Scientist: How does a small helical binder cover a greasy patch that has acidic side chains along its rim? That is the problem posed by this site on a cyclase from Pseudobdellovibrionaceae.

The target sequence is: MTFSTTSTAQPKVAQRLQNPEKIHRSITINKSPAEIYTFFRNFANLPYFMKDLIALTVNSETMSHWVVQLEHGPKVEWNAEITEDKYAETISWRTVGKTEVEQAGTIWFSKAPRDLGTVVRLHMAYTIPAGKLGKFATHLVGEDPDSIMLINLSRLKAYLETGEIPTTKGQPSGRDEDLAPEMKH

The starting binder, our first parent, is: EEEFLRRLSPEQRREYRELLRELRRRGASPRFFRRLRWVLRELAAEGPEEAFEVARDAMRAWIRRQ

Predicted complex (target, then binder):
């Protein structure tokens, strides 16, 4: 391997900023790890409980396209690849290709103590170009990513335990065709 | 943050402090102020005028939602 250090001062526009705070939350869901895993692994299910995710298209076994409308922020899109998939244990994904927002996430499923369901842990990270911070600033200041993650996990819990998604829109949508698990796949 | 404030006009500093006071009155959390400071730090490196405008707009938007 050749050692190459052609490092010059990187243009400010090319510099990327990573999330300033750790984005990591857990919740206990009264379903088996396999049940939760199967629902989550079908990424077509994610828009039904993830707050800002307005569309997701599954392109292959591991590839998907995400459309996100950030509250008080821009609409962003990216392609993502599943990078780790251990049945009933963990799923990881990350953005691939050229994208303005880079995002990665991992979800874990482990049995809760005393047979009280499954502890679901979710970790996420993102980067944005430093030169684009201005258009994201209202969202980044105003929306707490930790609170958004808790909302998302709470919606996942509500759906899986009751069949209904708690929503501020007043629309119960538990088990309709758009939310039906595609666990047979 | 103090370096950022020193680079603002007296009028801009007054507006900034008034917005901070309103945010505290409406119960903005310590996590909110940490994110605000982070955004200001990153933007102020490019220029205090743009950083102030972005921060002001973000603070005003949050206040309107409350």
């Amino acid at each position: 391997m050749t050692f190459s250090t052609t490092s010059t001062a990187q243009p400010k526009v090319a510099q990327r900023l990573q999330n300033p705070e750790k984005i990591h939350r857990s919740i206990t869901i009264n379903k088996s790890p396999a049940e939760i895993y199967t629902f989550f692994r079908n990424f077509a299910n994610l828009p039904y409980f993830m707050k800002d995710l307005i569309a997701l298209t599954v392109n292959s076994e591991t590839m998907s396209h995400w459309v996100v409308q950030l509250e008080h922020g821009p609409k962003v899109e990216w392609n993502a690849e599943i990078t780790e998939d251990k049945y009933a244990e963990t799923i990881s994904w990350r953005t691939v290709g050229k994208t303005e927002v880079e995002q990665a996430g991992t979800i874990w499923f482990s049995k809760a103590p005393r047979d009280l369901g499954t502890v679901v842990r979710l970790h996420m990270a993102y980067t944005i170009p430093a030169g684009k911070l201005g258009k994201f600033a209202t969202h980044l200041v105003g929306e707490d990513p930790d609170s958004i993650m808790l909302i998302n996990l709470s919606r996942l819990k509500a759906y899986l335990e009751t069949g209904e998604i708690p929503t501020t829109k007043g629309q119960p949508s538990g088990r309709d065709e758009d939310l039906a698990p595609e666990m047979k796949h | 943050e103090e370096e950022f404030l020193r680079r603002l006009s007296p009028e801009q500093r007054r507006e900034y402090r008034e917005l901070l006071r309103e945010l505290r009155r409406r119960g903005a959390s310590p996590r909110f102020f940490r994110r605000l400071r982070w955004v200001l730090r990153e933007l102020a490196a490019e220029g205090p005028e743009e950083a102030f405008e972005v921060a002001r707009d973000a603070m005003r938007a949050w206040i309107r939602r409350q």

Colleague: All the structures and binding effects here are computed rather than measured, so they may be mistaken.

Scientist: Take Arg65→Asn, in the binder's fourth helix. What does the arginine touch?

Colleague: It forms a salt bridge with the target's Glu143, hydrogen-bonds to the Gly142 backbone, and both stacks against and hydrogen-bonds to His72. The mutation is predicted to weaken binding. The binder shifts, and asparagine only grazes His72, probably lacking the reach and charge to do more.

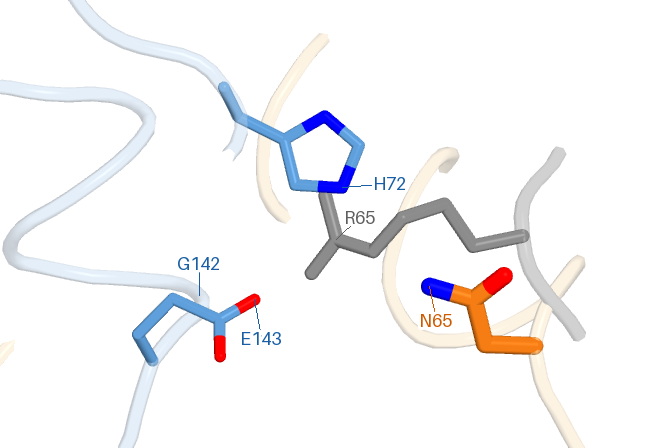
Arg65→Asn near His72, Gly142 and Glu143, with the old side chain gray, the new one orange and target residues blue. Only one of the repeated predictions is pictured each time, with dashes for its possible hydrogen bonds; a bond that most other predictions lack is treated as absent in the text.

Scientist: What about Arg34→Asn, in the third helix?

Colleague: Arg34 makes a salt bridge with the target's Glu21. Predicted binding is essentially unchanged, and the parent stays. Asparagine hydrogen-bonds to the same glutamate, so a neutral polar partner seems sufficient.

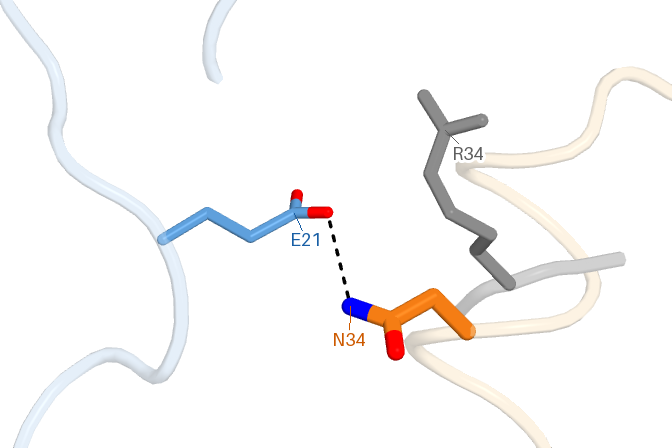
Arg34→Asn beside the target's Glu21.

Scientist: And Arg31→Leu, a turn earlier?

Colleague: Arg31 pairs with two target acids, Glu21 and Asp144, and rests against the latter. This candidate is expected to be a much weaker binder. No reliable bound arrangement emerges, plausibly because leucine offers nothing to either carboxylate.

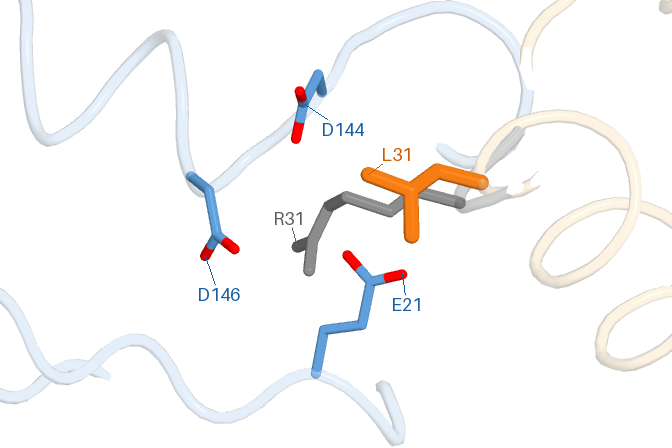
Arg31→Leu with the target's Glu21, Asp144 and Asp146.

Scientist: How does Glu42→Met fare?

Colleague: Glu42, further along the third helix, lies against the target's Leu17 and Leu133. The result is a large predicted loss, with no dependable placement of the binder. Methionine would seem a natural partner for leucines, so the contacts don't explain this.

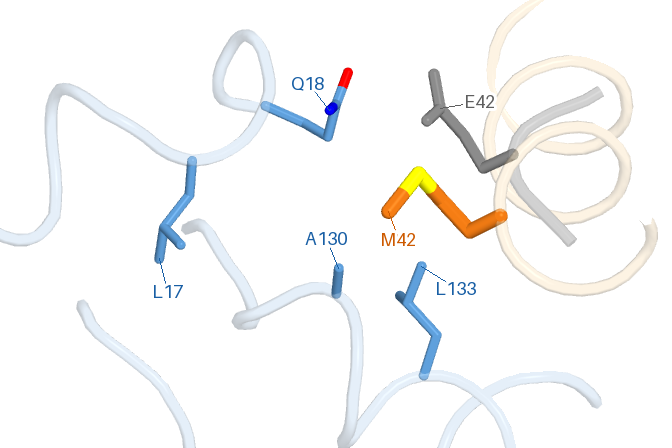
Glu42→Met with the target's Leu17, Gln18, Ala130 and Leu133.

Scientist: Suppose we reverse a charge with Glu46→Lys?

Colleague: Glu46, in the same helix, just brushes the target's Lys12. The reversal is predicted to weaken binding. Lysine hydrogen-bonds to the target's Gly131 backbone, but the binder's Arg31 stops packing against Asp144, and its Trp62 leaves Gly142. A positive charge near Lys12 may be unwelcome.

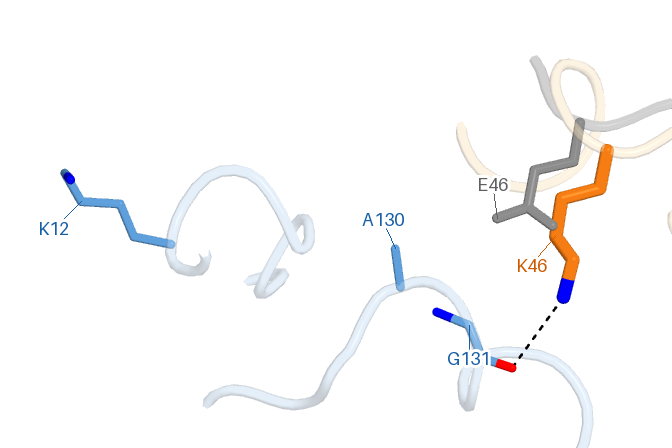
Glu46→Lys with the target's Lys12, Ala130 and Gly131.

Scientist: What happens with Arg65→Ala?

Colleague: That removes the side chain linking His72, Gly142 and Glu143, and brings a large predicted loss. Alanine makes no lasting contact and the binder shifts. Its Arg31, Trp38 and Glu42 lose packing against Asp144, Leu140 and Leu17 respectively, suggesting that Arg65 helps position the whole interface.

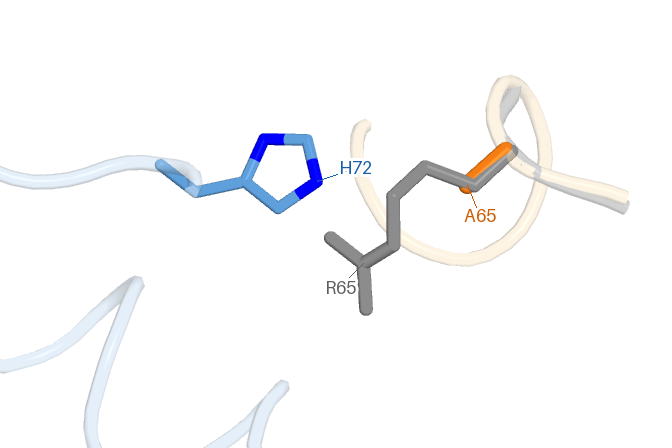
Arg65→Ala near the target's His72, with the old binder laid onto the new pose.

Scientist: And Glu42→Gly?

Colleague: Here the side chain covering Leu17 and Leu133 is removed altogether. Binding is predicted to weaken sharply, and the binder's position becomes uncertain. Glycine can loosen a helix, but since methionine also fares badly, something particular to glutamate may matter.

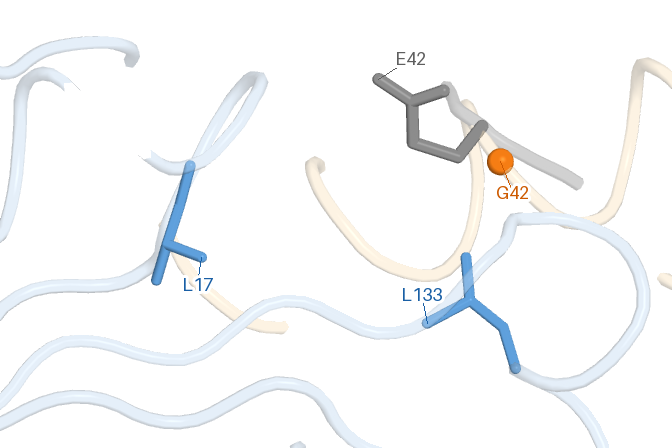
Glu42→Gly with the target's Leu17 and Leu133.

Scientist: What does Arg35→Met do?

Colleague: Arg35, in the third helix, forms a salt bridge with Asp144, hydrogen-bonds to the Leu140 and Val141 backbones, and lies against Val141, Asp144 and Pro145. The mutation is a predicted gain, and this candidate becomes the parent. Methionine nestles against the target's Pro20, Leu140 and Val141. As the binder shifts, its Phe32 picks up Gly142 and its Val39 picks up Ala137, while Trp38 leaves Leu140 and Trp62 leaves Gly142. A flexible nonpolar chain probably suits this greasy spot well enough to outweigh the lost polar bonds.

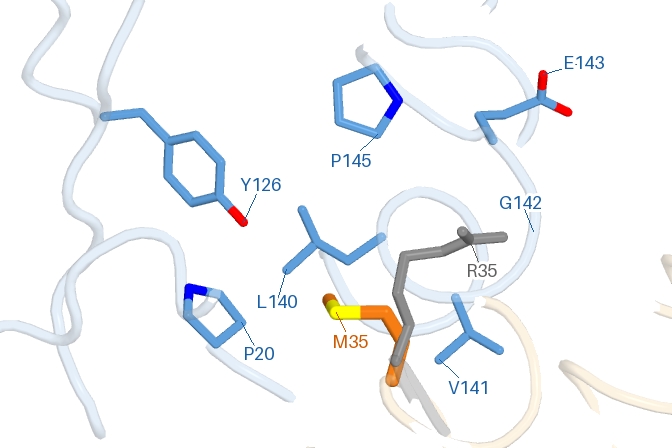
Arg35→Met with target residues including Pro20, Leu140, Val141 and Pro145.

Scientist: On that parent, what about Arg65→Thr?

Colleague: The arginine still engages His72, Gly142 and Glu143. With threonine, the candidate is expected to be a far weaker binder, and no convincing complex forms. Like asparagine and alanine, it is presumably too short, and it lacks the charge to pair with Glu143.

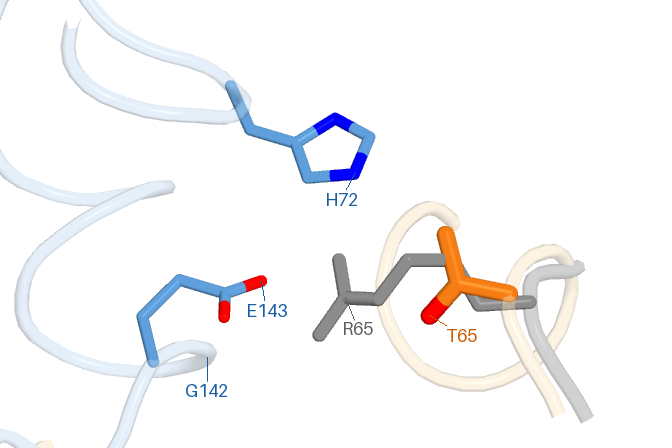
Arg65→Thr with His72, Gly142 and Glu143, the variant laid onto the earlier design's pose.

Scientist: Glu42→Asp keeps the charge. What follows?

Colleague: It shortens the side chain resting on Leu17 and Leu133 by one carbon. The predicted loss is large. Aspartate sits against the target's Ala130, Gly131 and Leu133, hydrogen-bonding to the backbone from Gly131 to Leu133. The binder's Ala58 gains Ala137, but Phe32 loses Gly142, Trp38 loses Leu17, and Leu43 loses Leu133. Those new bonds may come at the expense of packing. Taken with methionine and glycine, this suggests that both length and charge count.

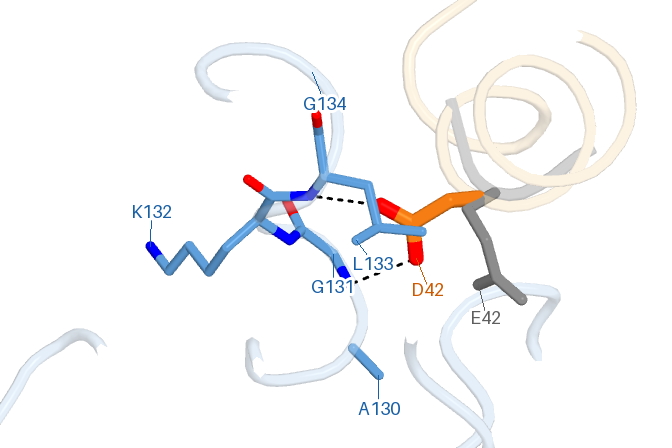
Glu42→Asp with target residues Ala130 through Gly134, the old binder laid onto the new pose.

Scientist: How about Arg31→Ile?

Colleague: In this parent, Arg31 lies against Asp144, forms a salt bridge with it, and hydrogen-bonds to the Leu140 and Val141 backbones, as Arg35 once did. Isoleucine is predicted to weaken binding greatly, leaving no trustworthy bound structure. As with leucine, a hydrocarbon apparently cannot replace a charged hydrogen-bond donor here.

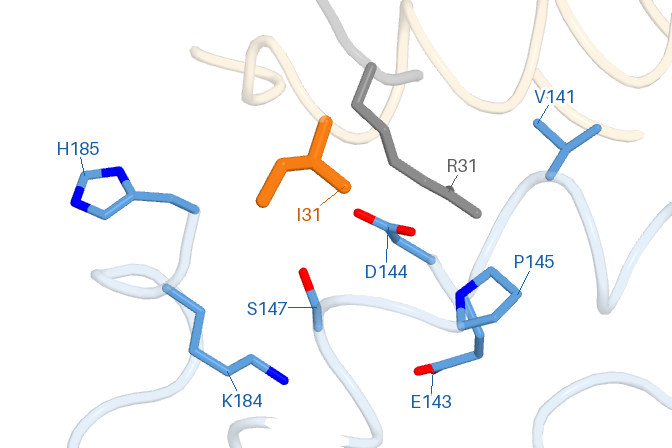
Arg31→Ile with target residues including Val141, Glu143, Asp144 and Pro145.

Scientist: And its neighbor, with Phe32→Leu?

Colleague: The ring touches the target's Val141 and Gly142. This mutation is predicted to strengthen binding, so it joins Met35 in the new parent. Leucine keeps only the Val141 contact. A smaller side chain may fit more comfortably, though the contacts alone don't account for the gain.

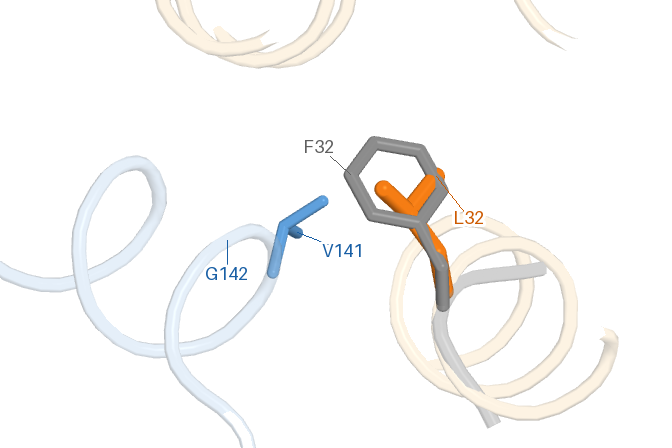
Phe32→Leu with the target's Val141 and Gly142.

Scientist: What comes of Glu46→Trp?

Colleague: Glu46 now rests against the target's Lys12. The prediction shows no real change in binding, so the parent keeps glutamate. Tryptophan spreads across Lys12, Val13, Ala130 and Gly131, while the binder's Arg65 stops packing against Gly142. This position seems to accept neutral bulk more readily than positive charge, without profiting from it.

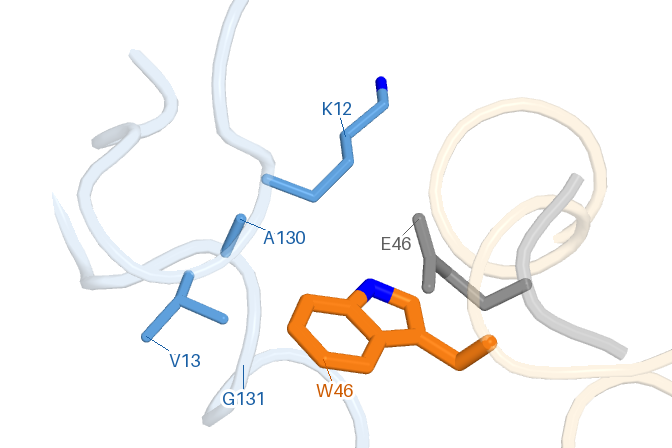
Glu46→Trp with the target's Lys12, Val13, Ala130 and Gly131.

Scientist: And Leu43→Glu?

Colleague: Leu43, in the third helix, meets the target's Leu133. A much weaker binder is expected. Glutamate still touches Leu133 and even hydrogen-bonds to its backbone, but that probably cannot repay the cost of drawing a charge out of water into a leucine contact.

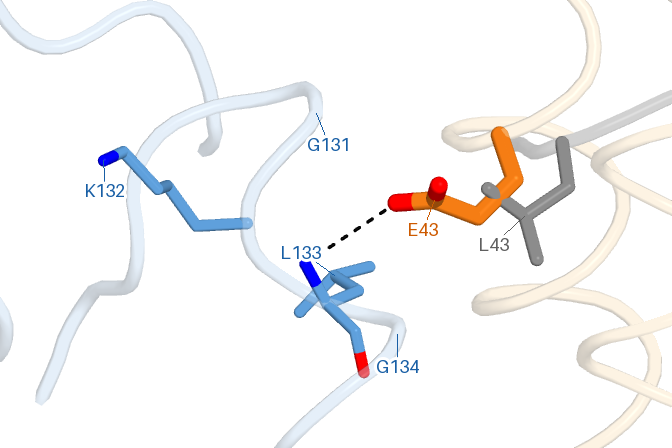
Leu43→Glu with target residues Gly131 through Gly134.

Scientist: What about Ala61→Phe, in the fourth helix?

Colleague: Ala61 makes only glancing contact with the target's Thr138. The mutation gives a large predicted loss. The ring reaches His72 and Thr138, but the binder's Arg65 loses both its hydrogen bond and its packing with Gly142. The added bulk likely crowds that arginine.

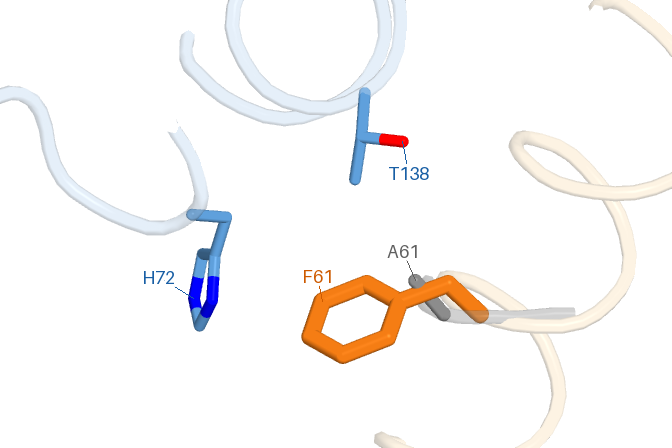
Ala61→Phe with the target's His72 and Thr138.

Scientist: And Ala61→Val?

Colleague: That puts two more carbons on the alanine skimming Thr138. It too is predicted to weaken binding severely. Valine contacts His72 and Thr138, and again Arg65 stops packing against Gly142. Even modest growth seems to be too much here, and valine also suits a helix less well than alanine.

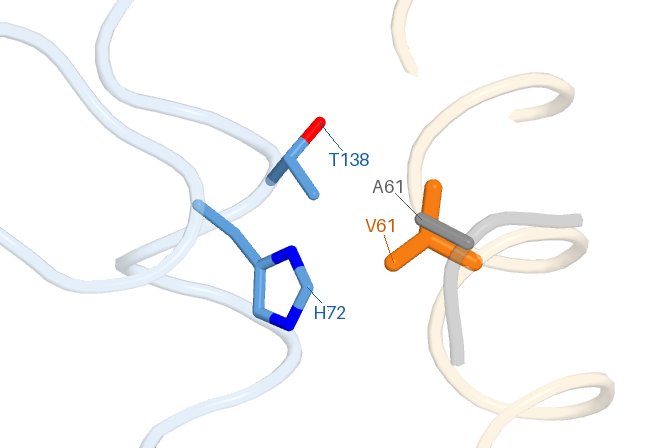
Ala61→Val with the target's His72 and Thr138.

Scientist: Which design comes out best overall?

Colleague: The one carrying Phe32→Leu/Arg35→Met. It is expected to be a far stronger binder than the starting design, and its interface is modelled with confidence.

Its sequence is: EEEFLRRLSPEQRREYRELLRELRRRGASPRLFRMLRWVLRELAAEGPEEAFEVARDAMRAWIRRQ

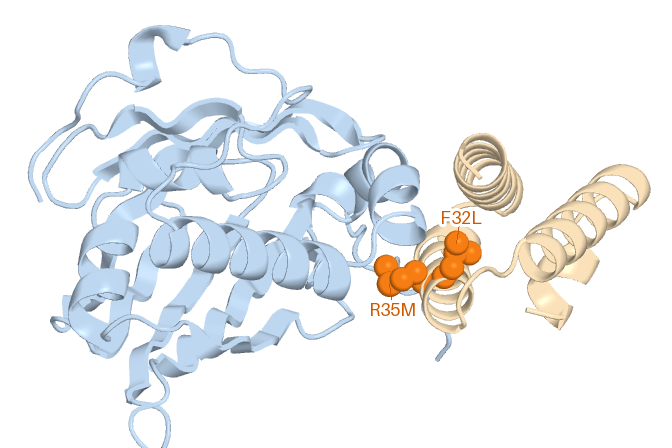
The whole final complex, with the target pale blue, the binder pale orange, and the Phe32→Leu/Arg35→Met side chains as orange spheres.

Scientist: So what does this target want from a binder?

Colleague: The predictions favor a nonpolar center held between two arginines. The binder's Arg31 pairs with Glu21 and Asp144 and hydrogen-bonds to the backbone of Leu140, Val141 and Glu143. Its Arg65 engages His72, Gly142 and Glu143. Both positions appear to need a long, positive side chain.

In the center, they favor leucine at binder position 32 against Val141, methionine at 35 against Pro20, Leu140 and Val141, and leucine at 43 against Leu133. The binder's Trp38, Val39, Val54 and Ala58 add further packing, though no candidate tests them. Position 42 prefers glutamate despite its leucine neighbors, while 34 tolerates asparagine and 46 tolerates tryptophan.

They argue against shortening or neutralizing Arg31 or Arg65, replacing Glu42, putting an acid at 43 or lysine at 46, and enlarging Ala61. Added contacts alone do not make a predicted gain, especially when they disturb the ones already holding the binder in place.